Side-chain swaps in a minibinder against a putative gamma-glutamylcyclotransferase

The starting design is a helical minibinder of 81 residues with no reliably predicted position on its target, a putative gamma-glutamylcyclotransferase from Mortierellaceae. All structures and binding outcomes here are computed, and none is measured.

Target sequence: MTDPYPCFFYGSLMSTRVLNSVTRPGPEANLHTVPATIQGYVRYPYHNEPYPGMIATKDNPTSIVEGLLVFGHSLMDRFRLDQFEGSEYTRELLPVKVLAPVPGEYNVMNGKKPLAAGDVVQSYVYVFTGPHVHLDQTRLWDYEAFKRDHLDLWMNTSSDFV

Starting design: MSELEKKMVEEMNKHLFKLVPEFAAQHGRPATDDEIDEMGKAVFEYLLRKHGLEGLSPEEQSELLEFLMKSFYKKYKEANQ

Structure prediction before any mutation:
Amino acid sequence: MTDPYPCFFYGSLMSTRVLNSVTRPGPEANLHTVPATIQGYVRYPYHNEPYPGMIATKDNPTSIVEGLLVFGHSLMDRFRLDQFEGSEYTRELLPVKVLAPVPGEYNVMNGKKPLAAGDVVQSYVYVFTGPHVHLDQTRLWDYEAFKRDHLDLWMNTSSDFV
Amino acid sequence: MSELEKKMVEEMNKHLFKLVPEFAAQHGRPATDDEIDEMGKAVFEYLLRKHGLEGLSPEEQSELLEFLMKSFYKKYKEANQ
Repeated sequence: MTDPYPCFFYGSLMSTRVLNSVTRPGPEANLHTVPATIQGYVRYPYHNEPYPGMIATKDNPTSIVEGLLVFGHSLMDRFRLDQFEGSEYTRELLPVKVLAPVPGEYNVMNGKKPLAAGDVVQSYVYVFTGPHVHLDQTRLWDYEAFKRDHLDLWMNTSSDFV
Repeated sequence: MSELEKKMVEEMNKHLFKLVPEFAAQHGRPATDDEIDEMGKAVFEYLLRKHGLEGLSPEEQSELLEFLMKSFYKKYKEANQ
């Protein structure tokens, strides 16, 4: 039951530990992950939480958010991701640029044509659609700082994981 | 039927009535009963966590899942007559 569209992760789900805790892949899972970017968006910290929200920006149409694009999730993986993201995030289908080659077997919707670095593919993205006052728009969200300073505590204390 | 059970019936139906047609659109064919049952199992795991029911015995969980799926299949067959 492989979903034909890949999913772009720009926040806490860039951690394999977090992603696997949500989707709980079995031994038959056949996933492929590449670095990727989305243009025209900005990633802000969620106030008083370690994870971010990403929103569109008209003021900076060349703004880039770096993340990971994952191919091969099932319909049930998508269901689990939808529930994890909750009501303040909306799954949208948006153009995402891959930064590394993707084997054709993963590009199901495009006749299994391989993707080259720089190619753009329609991808699921969880855009923040909650109240923008929940985002700290005074600074950008930093994934490396999240991994270093917050990931372990968050996974050990949040009801999403405990 | 308790109010919690009525709510869980509504939630199971809501999710499966979205997932089953999505499966068919993605695969160009209807889901089999086994495939629908796997979808129902995943939704049920979510509902157990949402409602704090992970402490039910395996037998109690199986009975509740069977109840929710019977309710879904009844509505599903009526909708596809």

Each mutant is made from, and compared with, the best design so far, called the working design. All swaps are in the binder.

The V43L, E45L mutant is predicted to engage the target less strongly than the starting design. Both swaps lie in the second helix, one lengthening an aliphatic side chain and the other removing a negative charge. Neither design settles on the target, so contacts cannot explain the difference.

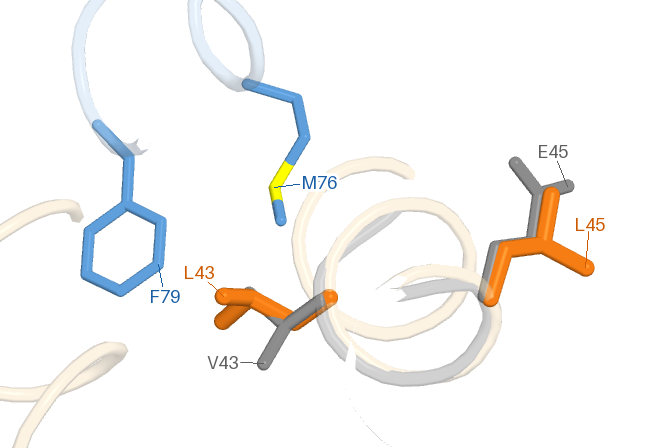
V43L and E45L near target Met76 and Phe79, with the old binder laid onto the new pose, old side chains in gray, new ones in orange and target residues in blue. Dashes in these pictures mark polar contacts in a single prediction; the text counts only contacts that most of the models share.

If the binder is given E22H and V43Y, it is predicted to bind worse. Histidine replaces an acid in the first helix, and a large aromatic ring replaces valine in the second. The placement remains uncertain, leaving no basis for blaming either swap.

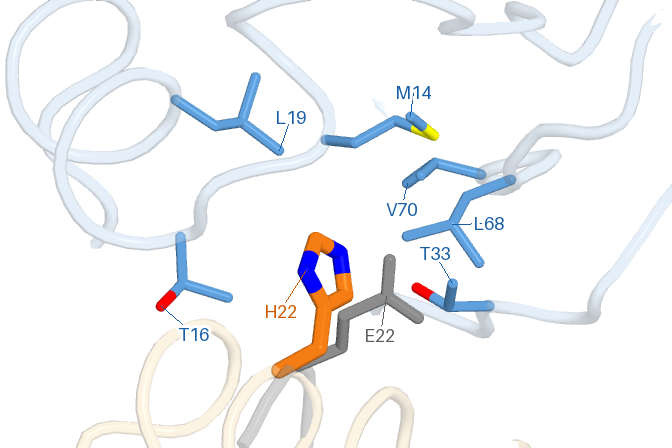
E22H with target Met14, Thr16, Leu19, Thr33, Leu68 and Val70, the old binder laid onto the new pose.

For this binder, E45Y with Y46Q hinders predicted binding. The pair removes a charge from the second helix and moves its tyrosine back one position. Again there is no dependable interface to interpret, and the starting design stays in place.

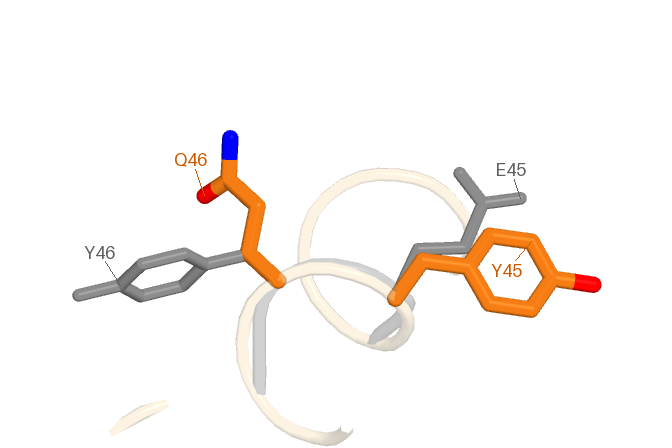
E45Y and Y46Q, with the old binder laid onto the new pose and no target residue near enough to draw.

If A42V goes ahead, the starting design is expected to be outperformed by a wide margin. The binder now takes a defined position, with Val42 of its second helix resting against Met76, Phe79 and Arg80 on a helical stretch of the target. Valine adds two methyl groups to alanine, and these plausibly fill space among the methionine, the phenyl ring and the aliphatic stem of the arginine. This mutant becomes the working design.

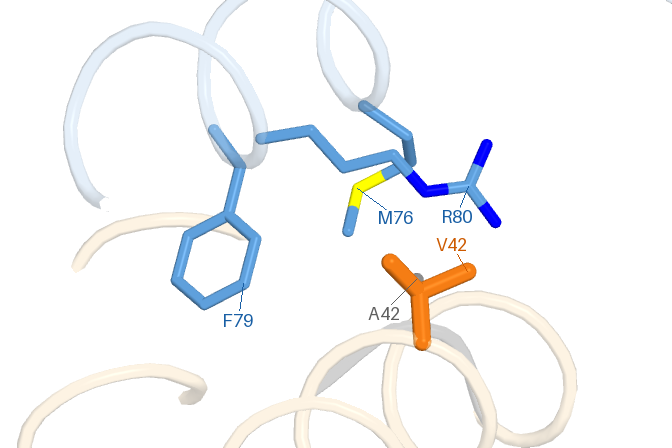
A42V with target Met76, Phe79 and Arg80.

With V42F in place, the target is predicted to be engaged far worse than by the working design. Phe42 still meets target Met76 and Arg80 but no longer touches Phe79. In the binder's first helix, Glu22 also loses target Leu75, and His27 loses target Met1. These distant losses suggest that the ring is too bulky and shifts the whole binder, so that the site rewards only a modest increase over alanine. Val42 is retained.

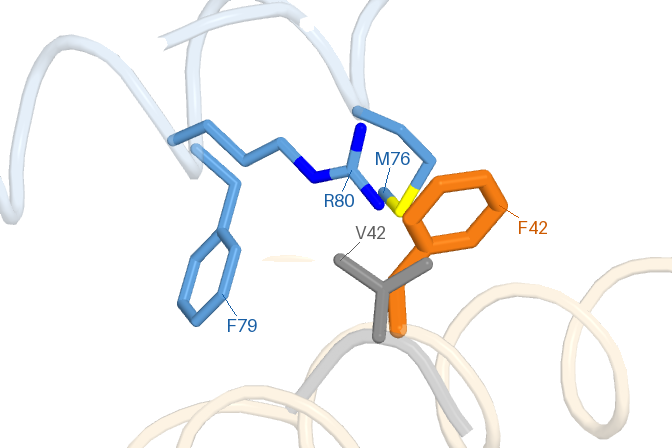
V42F with target Met76, Phe79 and Arg80.

The F17M, F23A mutant is modelled to engage the target more strongly than the working design. Both swaps remove aromatic rings from the first helix. Position 17 has no consistent target contact before or after, while Ala23 only grazes target Met1 and Leu75, against which Phe23 rested. Less contact does not readily explain a gain. Removing bulk may let the helix sit more comfortably, but neither swap can be credited alone. Both are carried forward.

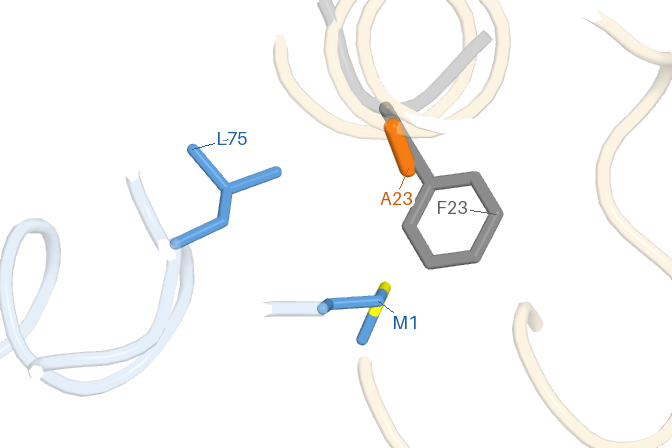
F23A with target Met1 and Leu75.

Given L19V and E45W, the binder is expected to bind far worse. In the working design, Leu19 of the first helix spans target Leu75, Met76 and Phe79, and Glu45 forms salt bridges with target Arg24 and Arg80. The mutant has no reliable placement. Valine has less reach than leucine and tryptophan cannot offer the arginines a counter-charge, so either change could be responsible. Both are discarded.

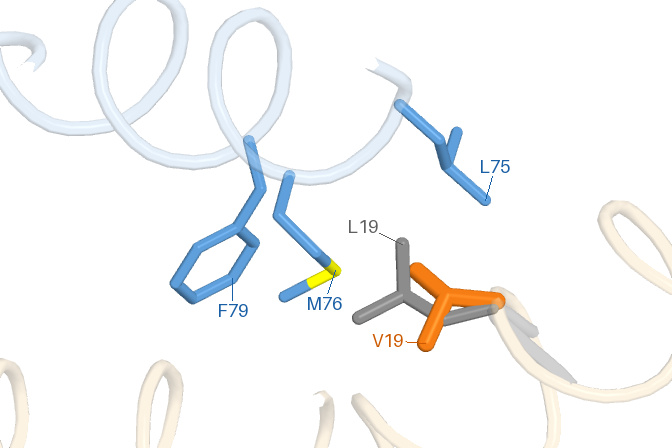
L19V with target Leu75, Met76 and Phe79, the mutant laid onto the earlier design's pose.

M39W with V42E greatly hinders predicted binding. In the second helix, Met39 touches target Met76, and Trp39 reaches Leu75 as well. Glu42 keeps Met76 and forms a salt bridge with Arg80, but gives up the contact Val42 makes with Phe79. Elsewhere, binder Gln26 gains target Pro4, while binder Glu22 loses Leu75 and Glu45 loses its bridges to both Arg24 and Arg80.

The new acid may compete with Glu45 while bringing charge to a largely nonpolar patch, and the tryptophan may add crowding. Their shares cannot be separated, but the new contacts evidently do not make up for the cost. The working design is unchanged.

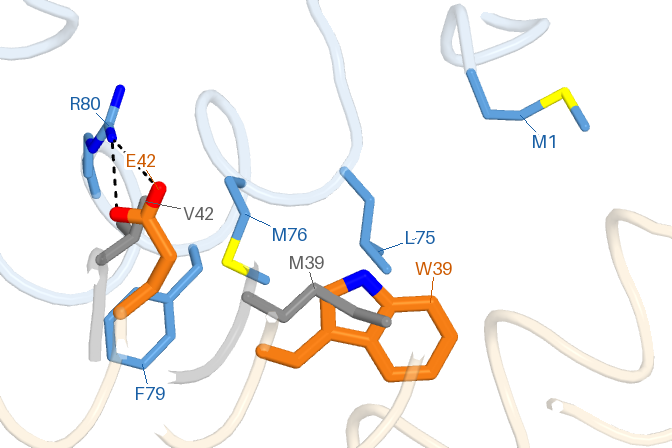
V42E and M39W with target Met1, Leu75, Met76, Phe79 and Arg80.

If Y46V and F67V go ahead, the working design is expected to be outperformed. Val46 lies against target Phe79 and Gln83 just as Tyr46 does, so these contacts do not require an aromatic ring. Position 67, in the third helix, has no stable contact with the target in either form. The gain could come from a neater fit at 46 or from altered packing within the binder, and the contacts do not settle which. The working design takes both swaps.

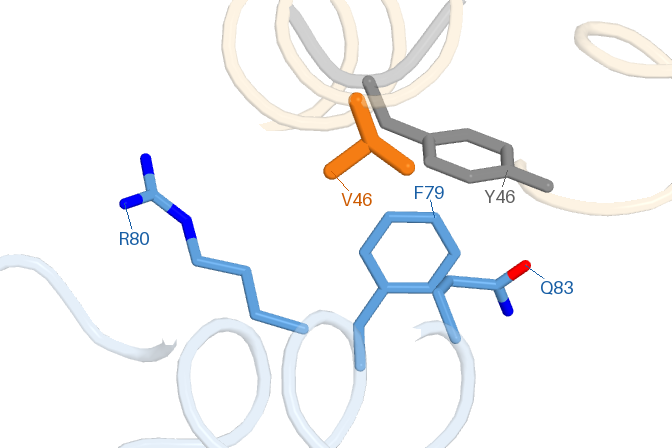
Y46V with target Phe79, Arg80 and Gln83.

With H27K in place, the target is predicted to be engaged about as well as by the working design. Lys27, in the first helix, touches target Met1 as the histidine does. This contact with the loop at the start of the target chain seems indifferent to the exchange of a ring for a charged chain. His27 stays.

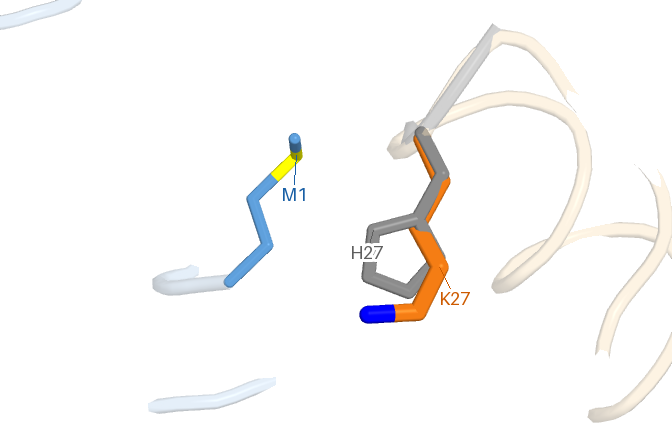
H27K with target Met1.

The H15F, K77D mutant is modelled to engage the target about as strongly as the working design. In the first helix, His15 touches target Phe79, and Phe15 extends the contact to Gln83. The charge reversal at 77 lies in the third helix, where neither residue holds on to the target. The broader contact brings no evident gain, although the two swaps could be offsetting each other. Neither is kept.

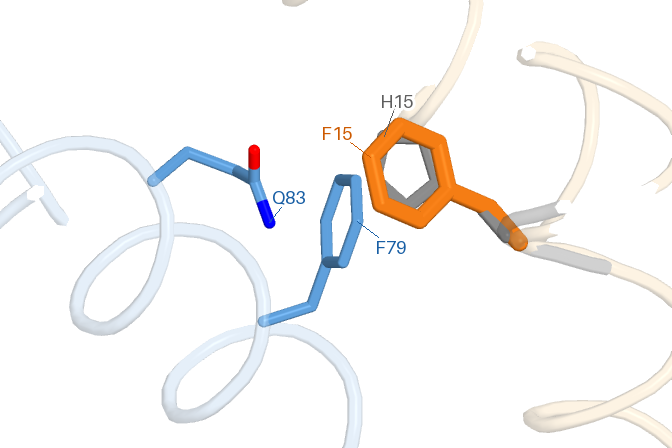
H15F with target Phe79 and Gln83.

If the binder is given H27A and A79V, it is expected to bind much as before. Ala27 lets go of target Met1, while binder Ala23 now rests against that residue. Binder position 79, in the third helix, has no regular target contact as alanine or valine. Together with the lysine result, this suggests that position 27 contributes little, or that a neighbor can cover for it. The working design stands.

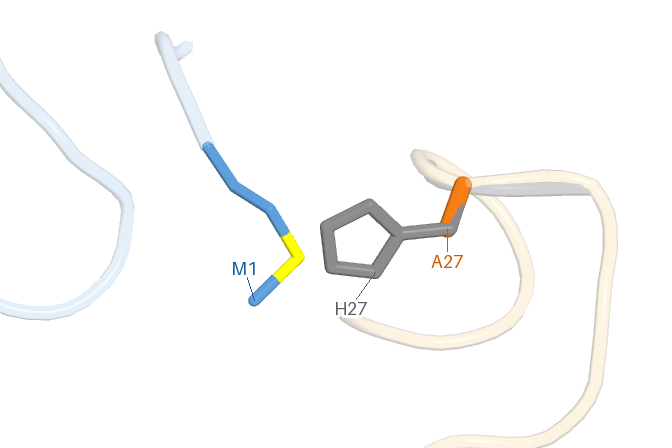
H27A with target Met1.

L19V with V46Q severely hinders predicted binding. The swaps shorten the leucine that lies across target Leu75, Met76 and Phe79, and put a polar amide in place of the valine beside Phe79 and Gln83. The binder loses its defined position. Both mutants carrying L19V fare much worse, which casts suspicion on that swap, but each includes a second change at the interface. Leu19 and Val46 remain.

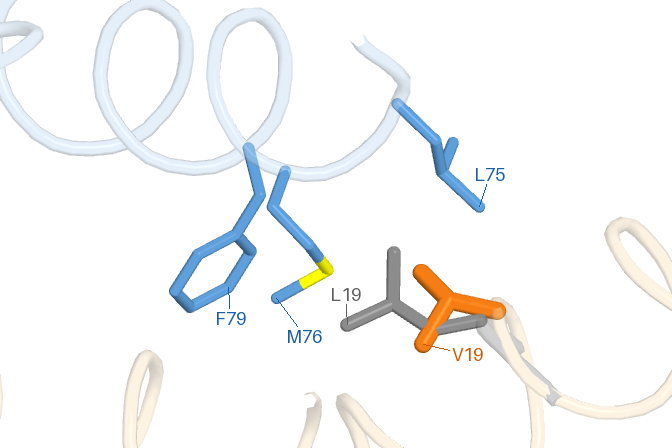
L19V with target Leu75, Met76 and Phe79, the mutant laid onto the earlier design's pose.

If H15F goes ahead alone, the working design is expected to be roughly matched. Phe15 again adds target Gln83 to the histidine's contact with Phe79. With Lys77 left intact there is still no clear gain, so the earlier charge reversal is unlikely to have hidden a benefit. Either ring appears adequate here, and His15 is retained.

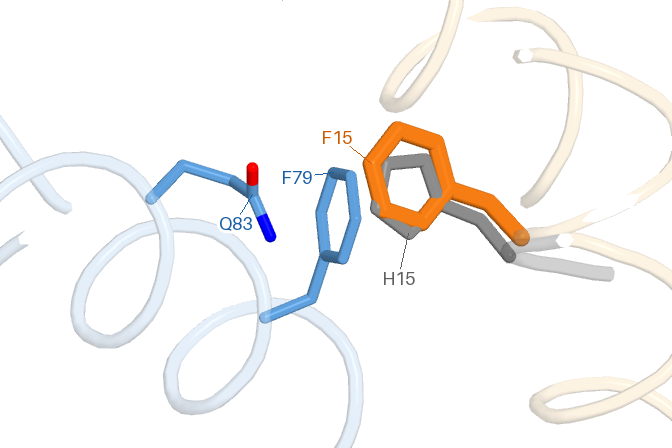
H15F on its own, with target Phe79 and Gln83.

With V42W and V43H in place, the target is predicted to be engaged far worse. In the present working design, Val42 sits against target Met76 and Arg80, and Val43 against Phe79. With rings at both positions, the model can no longer place the binder with any certainty. Crowding by tryptophan would agree with the phenylalanine result at 42, though a polar histidine beside Phe79 may also contribute. Both valines stay.

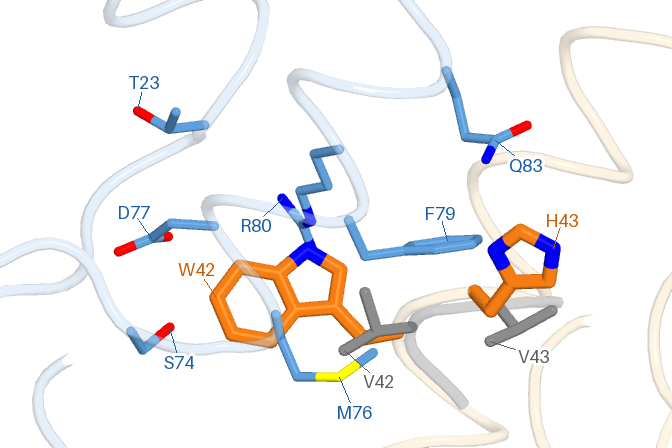
V42W and V43H with target residues including Met76, Phe79, Arg80 and Gln83, the mutant laid onto the earlier design's pose.

The L16M mutant is computed to engage the target about as strongly as the working design. Neither residue at this first-helix position makes lasting contact with the target, and the two are similar in size and hydrophobicity, which probably accounts for the lack of effect. The swap is not adopted.

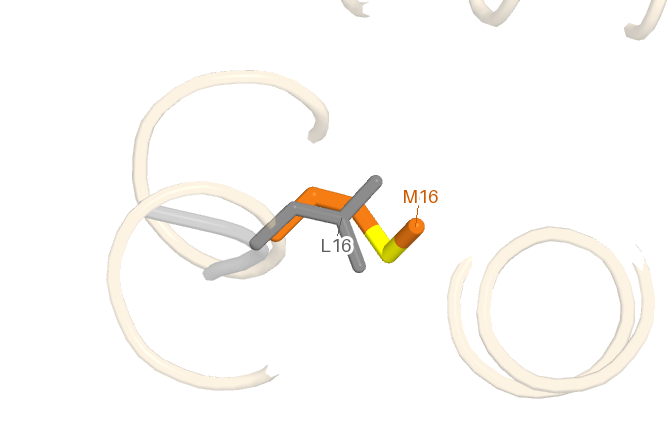
L16M, with no target residue near enough to draw.

If the binder is given L19H, it is predicted to bind far worse. Replacing the leucine that bridges target Leu75, Met76 and Phe79 is enough by itself to leave the binder without a reliable placement. A flat, polar imidazole presumably suits these nonpolar side chains poorly. Taken with the valine mutants, the result points to a need for both hydrophobicity and leucine's reach. Leu19 is kept.

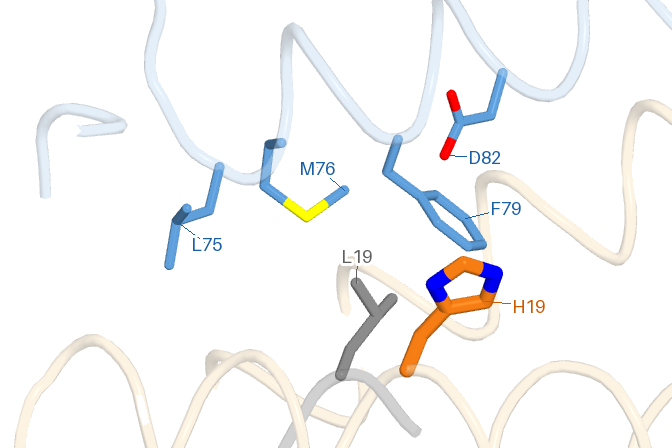
L19H with target Leu75, Met76, Phe79 and Asp82, the mutant laid onto the earlier design's pose.

The best design overall carries A42V, F17M, F23A, Y46V and F67V. It is predicted to bind far better than the starting design, through a confidently modelled interface formed by its first two helices.

Final design: MSELEKKMVEEMNKHLMKLVPEAAAQHGRPATDDEIDEMGKVVFEVLLRKHGLEGLSPEEQSELLEVLMKSFYKKYKEANQ

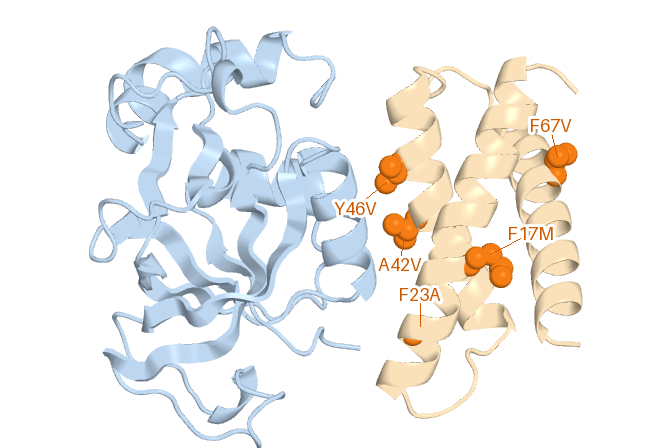
The final complex, with the target in pale blue, the binder in pale orange and side chains that differ from the start as orange spheres.

The predictions favor a binder that covers the target's hydrophobic patch of Leu75, Met76 and Phe79 with closely fitting aliphatic side chains. The best-supported choices, each tested by single swaps, are leucine at 19 and valine at 42. Around them, binder Met39 meets Met76, Val43 meets Phe79, and Val46 meets Phe79 and Gln83. Position 15 accepts histidine or phenylalanine, and position 27, beside target Met1, tolerates quite different side chains.

The favored design also sets acids against the target's arginines, with Glu22 bridging to Arg78 and Glu45 to Arg24 and Arg80, although neither acid is changed alone. Like charges remain close between binder Glu22 and target Asp3, and between binder Arg49 and target Arg24, and the value of relieving them is unknown. The predictions argue against alanine or a large ring at 42 and histidine at 19, and, less firmly because other swaps accompany them, against an acid at 42, valine at 19 and glutamine at 46. On this target they favor a compact nonpolar fit, flanked by salt bridges, over added bulk.